# An antibody Fv against a YgiT-type zinc finger domain protein

The Fv covers a mixed surface on its target, a YgiT-type zinc finger domain protein from Euryarchaeota. An exposed strand edge offers backbone hydrogen bonds, a hydrophobic patch lies beside it, and a helix presents both acidic and nonpolar side chains.

Target: MKCVICKHGELIPGVTSLLFEKNNSTVVIKSVPVHVCDNCGESYVPDETAEKIMALVESVEKQGIIIDVRNFSSEVPAVCS

Starting design: VH: QVQLVQSGAEVKKPGSSVKVSCKASGGIIRVLAISWVRQAPGQGLEWMGWIDLIEGTTNYAQKFQGRVIITADESSNTAYMELNSLKSEDTAVYYCAKHQKELIVSKQKILFIGMKIWGQGTMVTVSS VL: DIVLTQTPLSLPVSLGDQASISCRSSQSVVDSDGNTYLHWYLQKPGQSPKLLIYKVSNRLSGVPDRFSGSGSGTDFTLKISRVEAEDLGVYFCSQDLESSPFTFGAGTKLELK

The predicted pose of the binder on its target:
């Protein structure tokens, strides 16, 4: 799969750390599985991983936590279904 | 894994309205992008519109502008599609579907890429 | 709206044949981000549609490698290298370009001769 940013590299599996700010909360998520362009280094967070991250950031903000630093987990945070 | 479960079949009279529900499990409706697609008996797929609560956007196909209302309720984790002023040609199976997402990190841009997870469909029959 | 024209509308085959389905868009489905928002679905009788290929050529996990997508600009093709009984059904192309309402092709019915 070709990188759409540089249009030259291929996307390969990798990991990265991501920082998200939402309102008064900052969330750092380490060891996030991504696809990385082998030419320009752009990172792409795939489908289910992106949804899990968005749910985590929402959960941290709702709890009023100002700073949260954690490793990525494949499990969804415990919230009412 | 996200699952979408829709409300049951309905029989309606012309001129009335229908509201189909789509309950999400294994995910939080707020972070999902949900489309509604219908299929008349023996016919193809017809996109009606979508909702994305994070972006705060709803978008409707021109054919359904003014007749369709797509909403979501975070407390019940459920999306809804309401179709007003029903006609016999609105007889169809109605599907909700969750889009695939991809985040481009440096641009902080979310791409919506096809409809990966589909509900089971809801048959709506409009007859006099 | 972007119109997607599928040909053929019906494609009778024998098992083991190669199948090829065309989708032509009335205008470009390439966004300013360089992505081509053209996808392929299979709907088997009595089932919901199933996403097979996204962004022209990317197979979803679990989709057999006998399925391949290709194309650029406005002309796109889905190929099945050796048709199996489980591949029968109706194939739809779709576009979900953000600047336009999403649309589907009319469908191509892959059926036994």
């Amino acid at each position: 799969m070709k990188c759409v940013i540089c249009k030259h590299g291929e996307l390969i599996p990798g990991v990265t750390s991501l920082l998200f700010e939402k309102n008064n909360s900052t969330v750092v998520i380490k060891s996030v599985p991504v696809h990385v362009c082998d030419n320009c280094g752009e990172s792409y967070v795939p489908d289910e991983t992106a949804e899990k991250i968005m749910a985590l950031v929402e959960s941290v903000e709702k709890q009023g936590i100002i700073i949260d630093v954690r490793n990525f987990s494949s499990e969804v945070p415990a919230v009412c279904s | 894994q996200v699952q979408l479960v829709q409300s049951g079949a309905e029989v309606k009279k012309p001129g009335s309205s229908v509201k189909v529900s789509c309950k999400a499990s294994g995910g939080i409706i707020r972070v999902l992008a949900i489309s509604w697609v219908r299929q008349a008996p023996g016919q193809g797929l017809e996109w009606m519109g979508w909702i994305d609560l994070i972006e705060g956007t709803t978008n409707y196909a021109q054919k359904f502008q003014g007749r369709v209302i797509i909403t979501a309720d975070e407390s019940s984790n459920t999306a809804y599609m309401e179709l007003n002023s029903l006609k016999s040609e609105d007889t169809a199976v109605y599907y909700c579907a969750k889009h695939q997402k991809e985040l481009i990190v440096s641009k902080q841009k979310i791409l919506f890429i096809g409809m990966k997870i589909w509900g089971q469909g809801t048959m709506v029959t409009v007859s006099s | 709206d972007i119109v997607l024209t599928q040909t053929p509308l019906s494609l009778p085959v024998s098992l083991g044949d190669q199948a090829s389905i065309s989708c032509r868009s009335s205008q470009s489905v390439v966004d300013s981000d360089g992505n081509t928002y053209l996808h392929w679905y299979l709907q088997k009788p009595g089932q919901s549609p199933k996403l097979l290929i996204y962004k022209v050529s990317n197979r979803l996990s679990g989709v057999p490698d006998r399925f391949s997508g290709s194309g650029s600009g406005t002309d796109f093709t889905l190929k099945i290298s050796r048709v199996e009984a489980e591949d029968l059904g109706v194939y739809f192309c779709s576009q979900d370009l953000e600047s336009s309402p999403f649309t589907f092709g009319a469908g191509t019915k892959l059926e036994l001769k």

Binder residues carry H: or L: for the heavy or light chain, target residues have no prefix, and numbering is sequential along each chain. All structures are predictions, and effects on binding are judged from computed assessments of their interfaces, not from experiments.

## The helix and the N-terminal loop

The first mutant, H:R30K in CDR-H1, is predicted to improve binding and becomes the running best. Arginine forms a salt bridge with E58 but sits near the positive K22. Lysine still rests against E58, without the bridge or the close approach to K22. Reduced repulsion may help, as may a new salt bridge between H:K101 and E51.

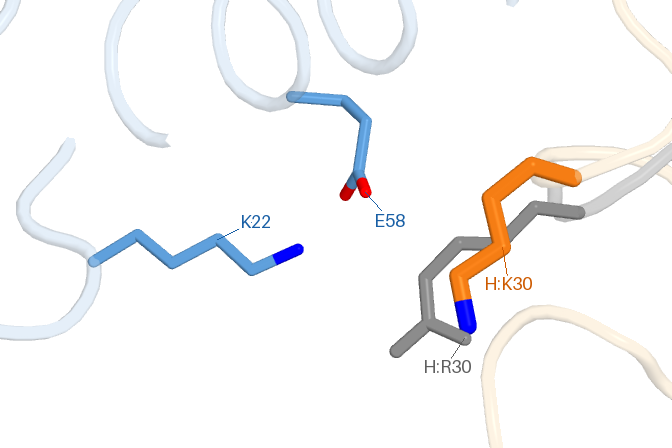
H:R30K beside K22 and E58, with the old side chain gray, the new one orange and target residues blue. These views use one predicted model apiece and draw its polar contacts as dashes; some don't hold up in repeat predictions, and the text doesn't count them.

With L:N35R in CDR-L1 and L:Y54L in the framework, the modelled interface deteriorates sharply. Arginine keeps the contact with V4, but leucine loses the tyrosine's contact with M1, and H:I104 and H:K107 leave I5. A looser hold on this loop is a plausible cause, though neither swap can be singled out.

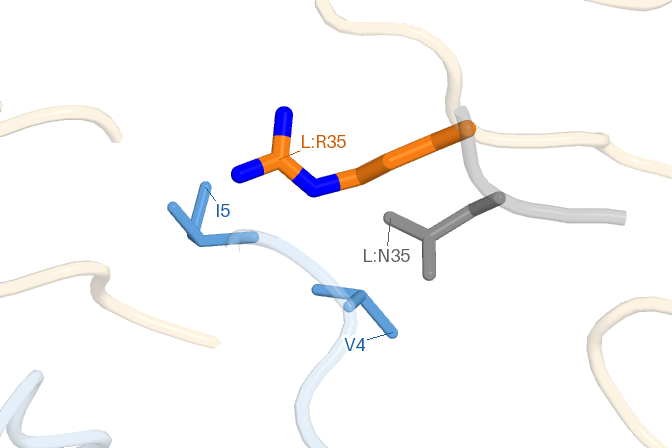
L:N35R with target V4 and I5.

## The strand edge and the periphery

H:L103N, in CDR-H3, is predicted to impair binding severely. Leucine lies against F20 and V45 while its backbone pairs with that of V45. The mutant cannot be placed reliably on the target, which suggests that a small polar amide is a poor substitute on this hydrophobic patch.

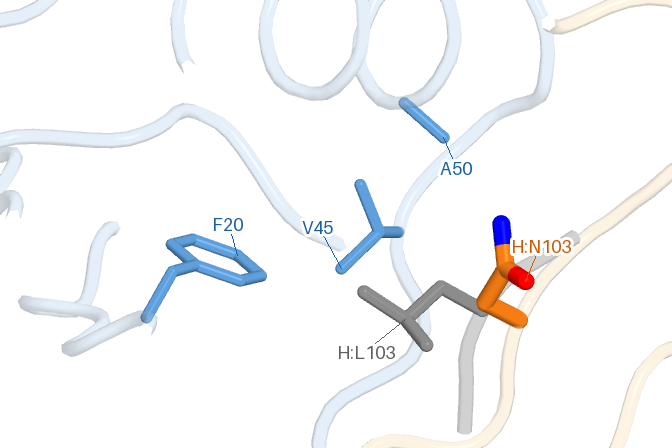
H:L103N with target F20, V45 and A50.

The CDR-H1 swap H:G26L leaves the modelled interaction about as strong as before and is not kept. Glycine only grazes V76, and leucine finds no lasting partner, so its added hydrophobic surface seems to go unused.

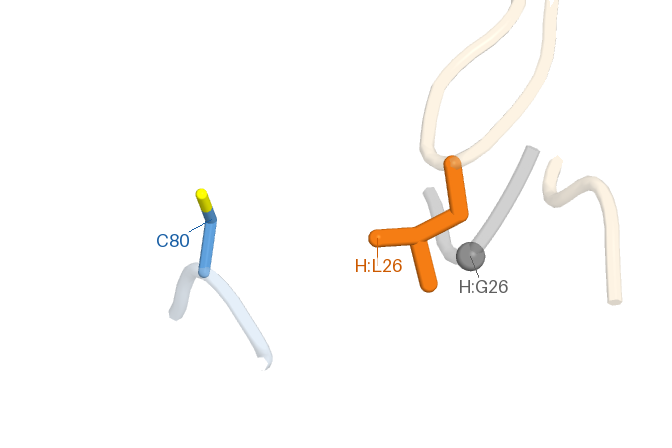
H:G26L with target C80.

Pairing H:I54W in CDR-H2 with H:I104K in CDR-H3 makes little difference to predicted binding, and the running best stands. Tryptophan keeps M54 and also reaches K22 and V57. Lysine, probably through its aliphatic stem, retains the isoleucine's contacts with I5, E42 and Y44. Losses elsewhere, including that of H:K107 against I5, may offset the gains.

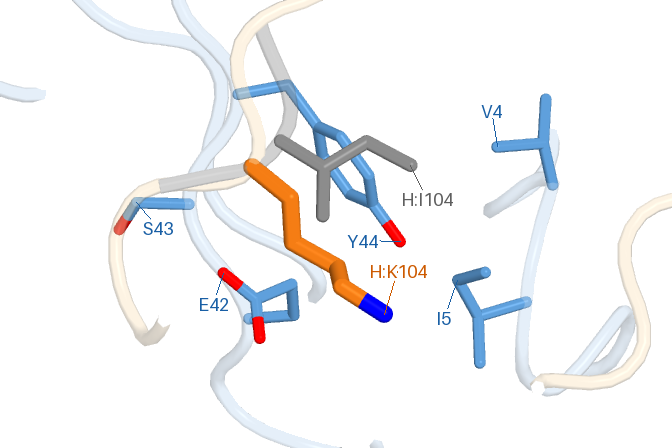
H:I104K with target V4, I5, E42, S43 and Y44.

## The helix face

The modelled interaction gets weaker with H:I28N. This CDR-H1 isoleucine covers the nonpolar A55 and V79, whereas asparagine holds no stable contact. The salt bridge from H:K101 to E51 also disappears, so the isoleucine may help seat the neighbouring loop on the helix.

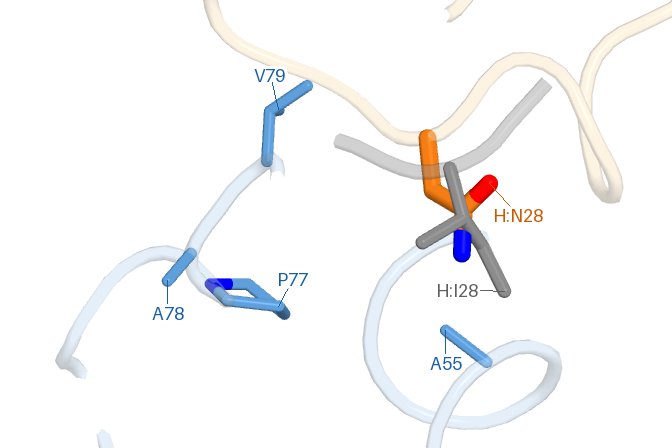
H:I28N with target A55, P77, A78 and V79.

Together, H:I54L and H:K101R are predicted to impair binding. Leucine meets M54 just as isoleucine does. Arginine preserves the backbone hydrogen bonds to D47 but gives up the lysine's packing against E51 and M54 and its salt bridge with E51. That points toward the arginine, although the pair does not isolate it.

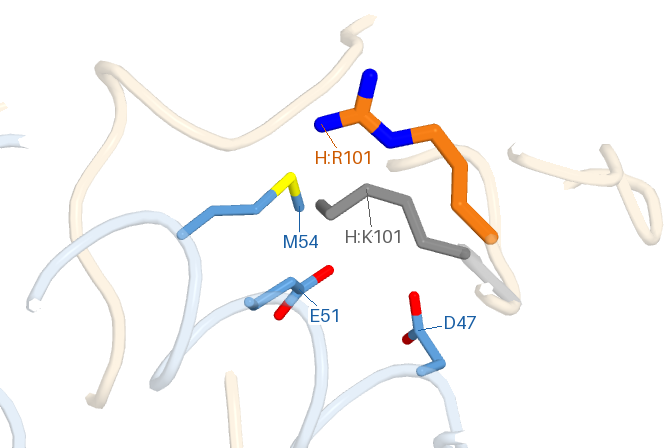
H:K101R with target D47, E51 and M54.

With H:K101H alone, the modelled interface improves, and this mutant becomes the running best. Histidine keeps the backbone bonds to D47 and lies against both D47 and E51, while the E51 salt bridge and the M54 contact go. A compact ring fitting the start of the helix apparently matters more here than a full positive charge.

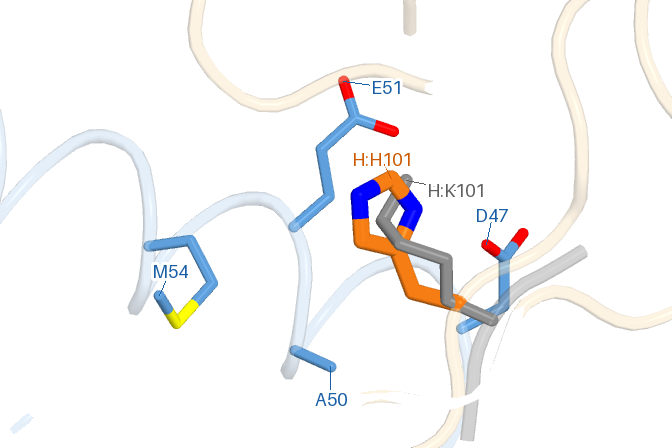
H:K101H with target D47, A50, E51 and M54.

Combining H:V31N with H:H101G makes the modelled interaction much weaker. Valine's packing against M54 and A55 gives way to an asparagine that merely brushes E51, and glycine retains only the backbone pairing with D47. The pose shifts, taking H:I28 off A55 and H:K30 off E58. Both swaps remove packing on the helix, and either could drive the loss.

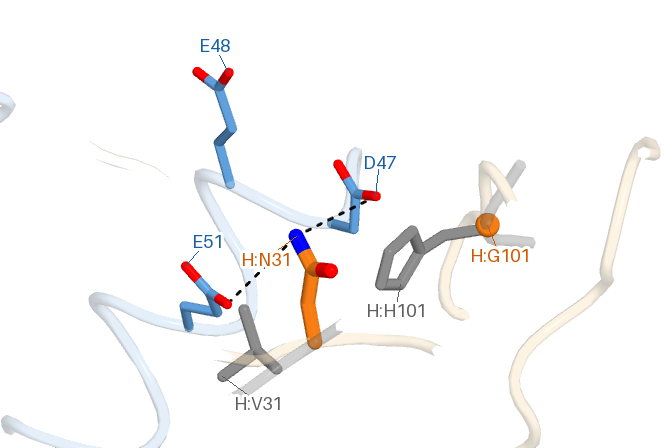
H:H101G and H:V31N with target D47, E48 and E51, the old binder laid onto the new pose.

## CDR-H3 along the strands

The modelled interface deteriorates when H:L103W accompanies H:S106K. Tryptophan keeps F20 and V45 and adds L18, A50 and I53. Lysine trades the serine's side-chain hydrogen bond to E42 for one to the G41 backbone. Elsewhere, H:V31 leaves A55 and H:Q108 loses its bond to L19. The bulky indole may unsettle its neighbours, but the lysine could also be responsible.

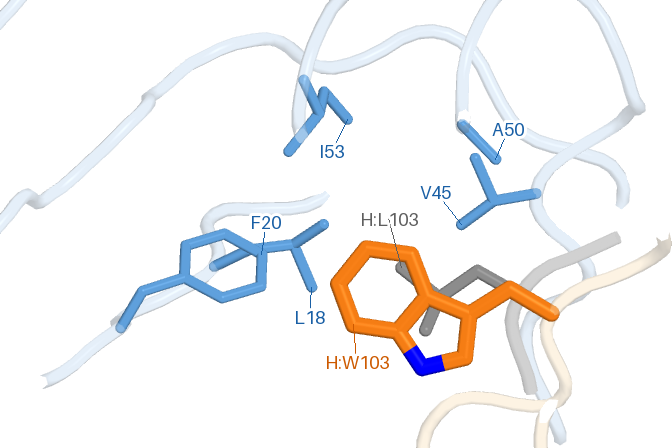
H:L103W with target L18, F20, V45, A50 and I53.

H:Q108W is predicted to impair binding greatly. Glutamine's hydrogen bond to the L19 backbone is replaced by ring packing against F20, and L:N35 loses touch with V4. Tryptophan may be too large for this spot, though the contacts alone do not explain so large a drop.

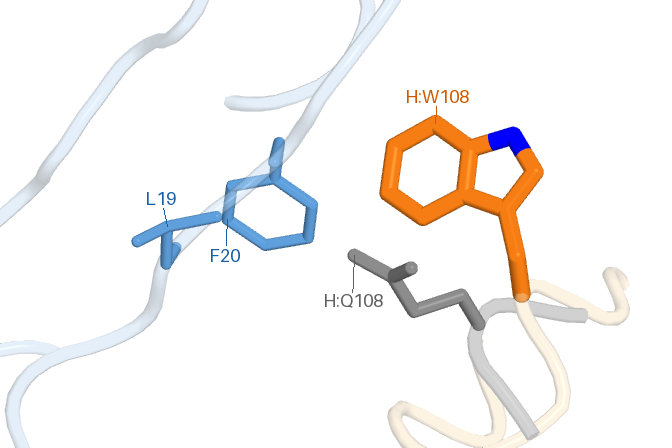
H:Q108W with target L19 and F20.

Predicted binding holds level with H:S106N plus the CDR-L2 swap L:N58M, and neither is carried forward. At H:106, asparagine keeps the backbone bond to E42 and replaces the side-chain bond with packing. At L:58, methionine touches M1 as its predecessor does. Both positions keep their partners, which fits the flat result, although H:L103 slips off F20.

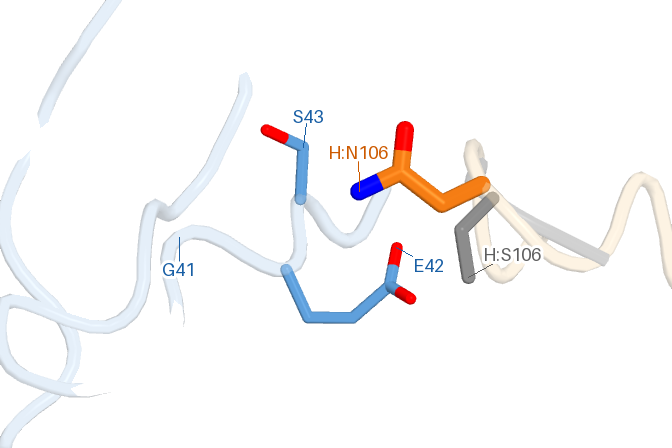
H:S106N with target G41, E42 and S43.

The modelled interaction gets stronger with H:L103Y and H:L111Y, and both enter the running best. H:Y103 reproduces the leucine's packing against F20 and V45 and its backbone pairing. H:111 has no steady contact with the target before or after, and the bond from H:Q108 to L19 is lost. These contacts do not explain the gain or show which tyrosine supplies it.

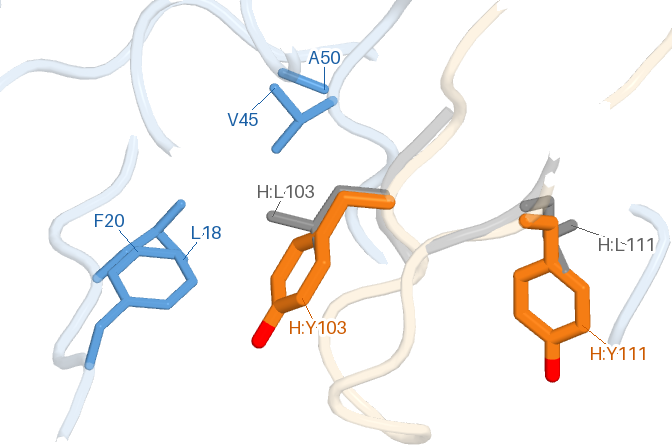
H:L103Y and H:L111Y with target L18, F20, V45 and A50.

## The patch around M54

H:I110M leaves the modelled interface about as good as it was and is not adopted. Methionine keeps the isoleucine's contact with M54 and extends to A50. The cost of ordering a more flexible side chain may cancel the extra packing.

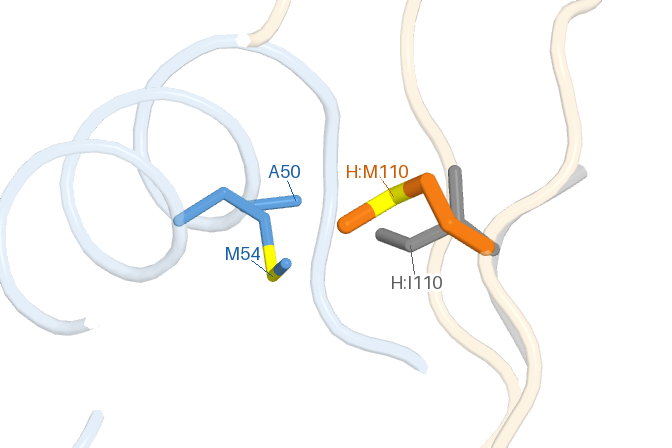
H:I110M with target A50 and M54.

For H:I110L, predicted binding is also essentially unchanged, so isoleucine stays. Leucine sits against M54 in its place, suggesting that this site accepts medium-sized hydrophobic side chains whatever their branching.

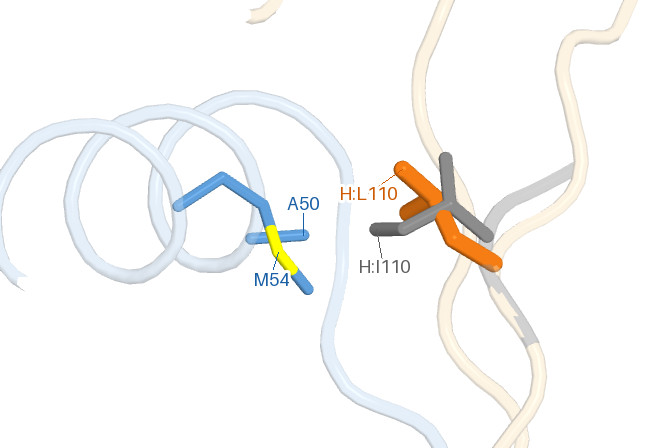
H:I110L with target A50 and M54.

## The whole interface

The best design overall carries H:R30K, H:K101H, H:L103Y and H:L111Y. Its modelled interface is greatly improved over the start and is predicted with confidence.

Final design: VH: QVQLVQSGAEVKKPGSSVKVSCKASGGIIKVLAISWVRQAPGQGLEWMGWIDLIEGTTNYAQKFQGRVIITADESSNTAYMELNSLKSEDTAVYYCAKHQHEYIVSKQKIYFIGMKIWGQGTMVTVSS VL: DIVLTQTPLSLPVSLGDQASISCRSSQSVVDSDGNTYLHWYLQKPGQSPKLLIYKVSNRLSGVPDRFSGSGSGTDFTLKISRVEAEDLGVYFCSQDLESSPFTFGAGTKLELK

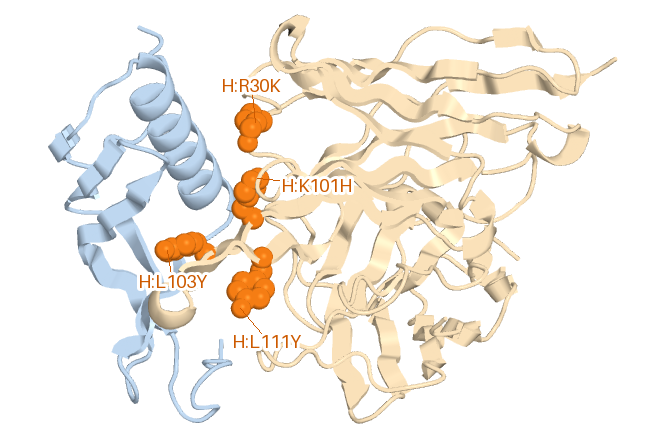
The final complex, with the target pale blue, the binder pale orange and side chains that differ from the start as orange spheres.

The predictions favor a CDR-H3 whose backbone pairs with D47, V45 and S43 through H:101, H:103 and H:105. At H:103 they favor a side chain that covers F20 and V45: leucine serves, and tyrosine does better when paired with H:Y111. Along the helix, they favor hydrophobic packing at H:28 and probably H:31, lysine over arginine at H:30, and histidine at H:101. H:K98 and H:K116 supply salt bridges to the acidic start of the helix, though neither is varied here.

H:110 accepts isoleucine, leucine or methionine, and H:26 tolerates leucine without benefit. The swaps to avoid are asparagine at H:28 or H:103 and tryptophan at H:108. Paired swaps add less certain warnings against tryptophan at H:103, arginine or glycine at H:101, and loosening the hold on M1 and I5. Overall, the models favor preserving the backbone pairing and the nonpolar packing around it, and extra bulk does not reliably help even when it touches more of the target.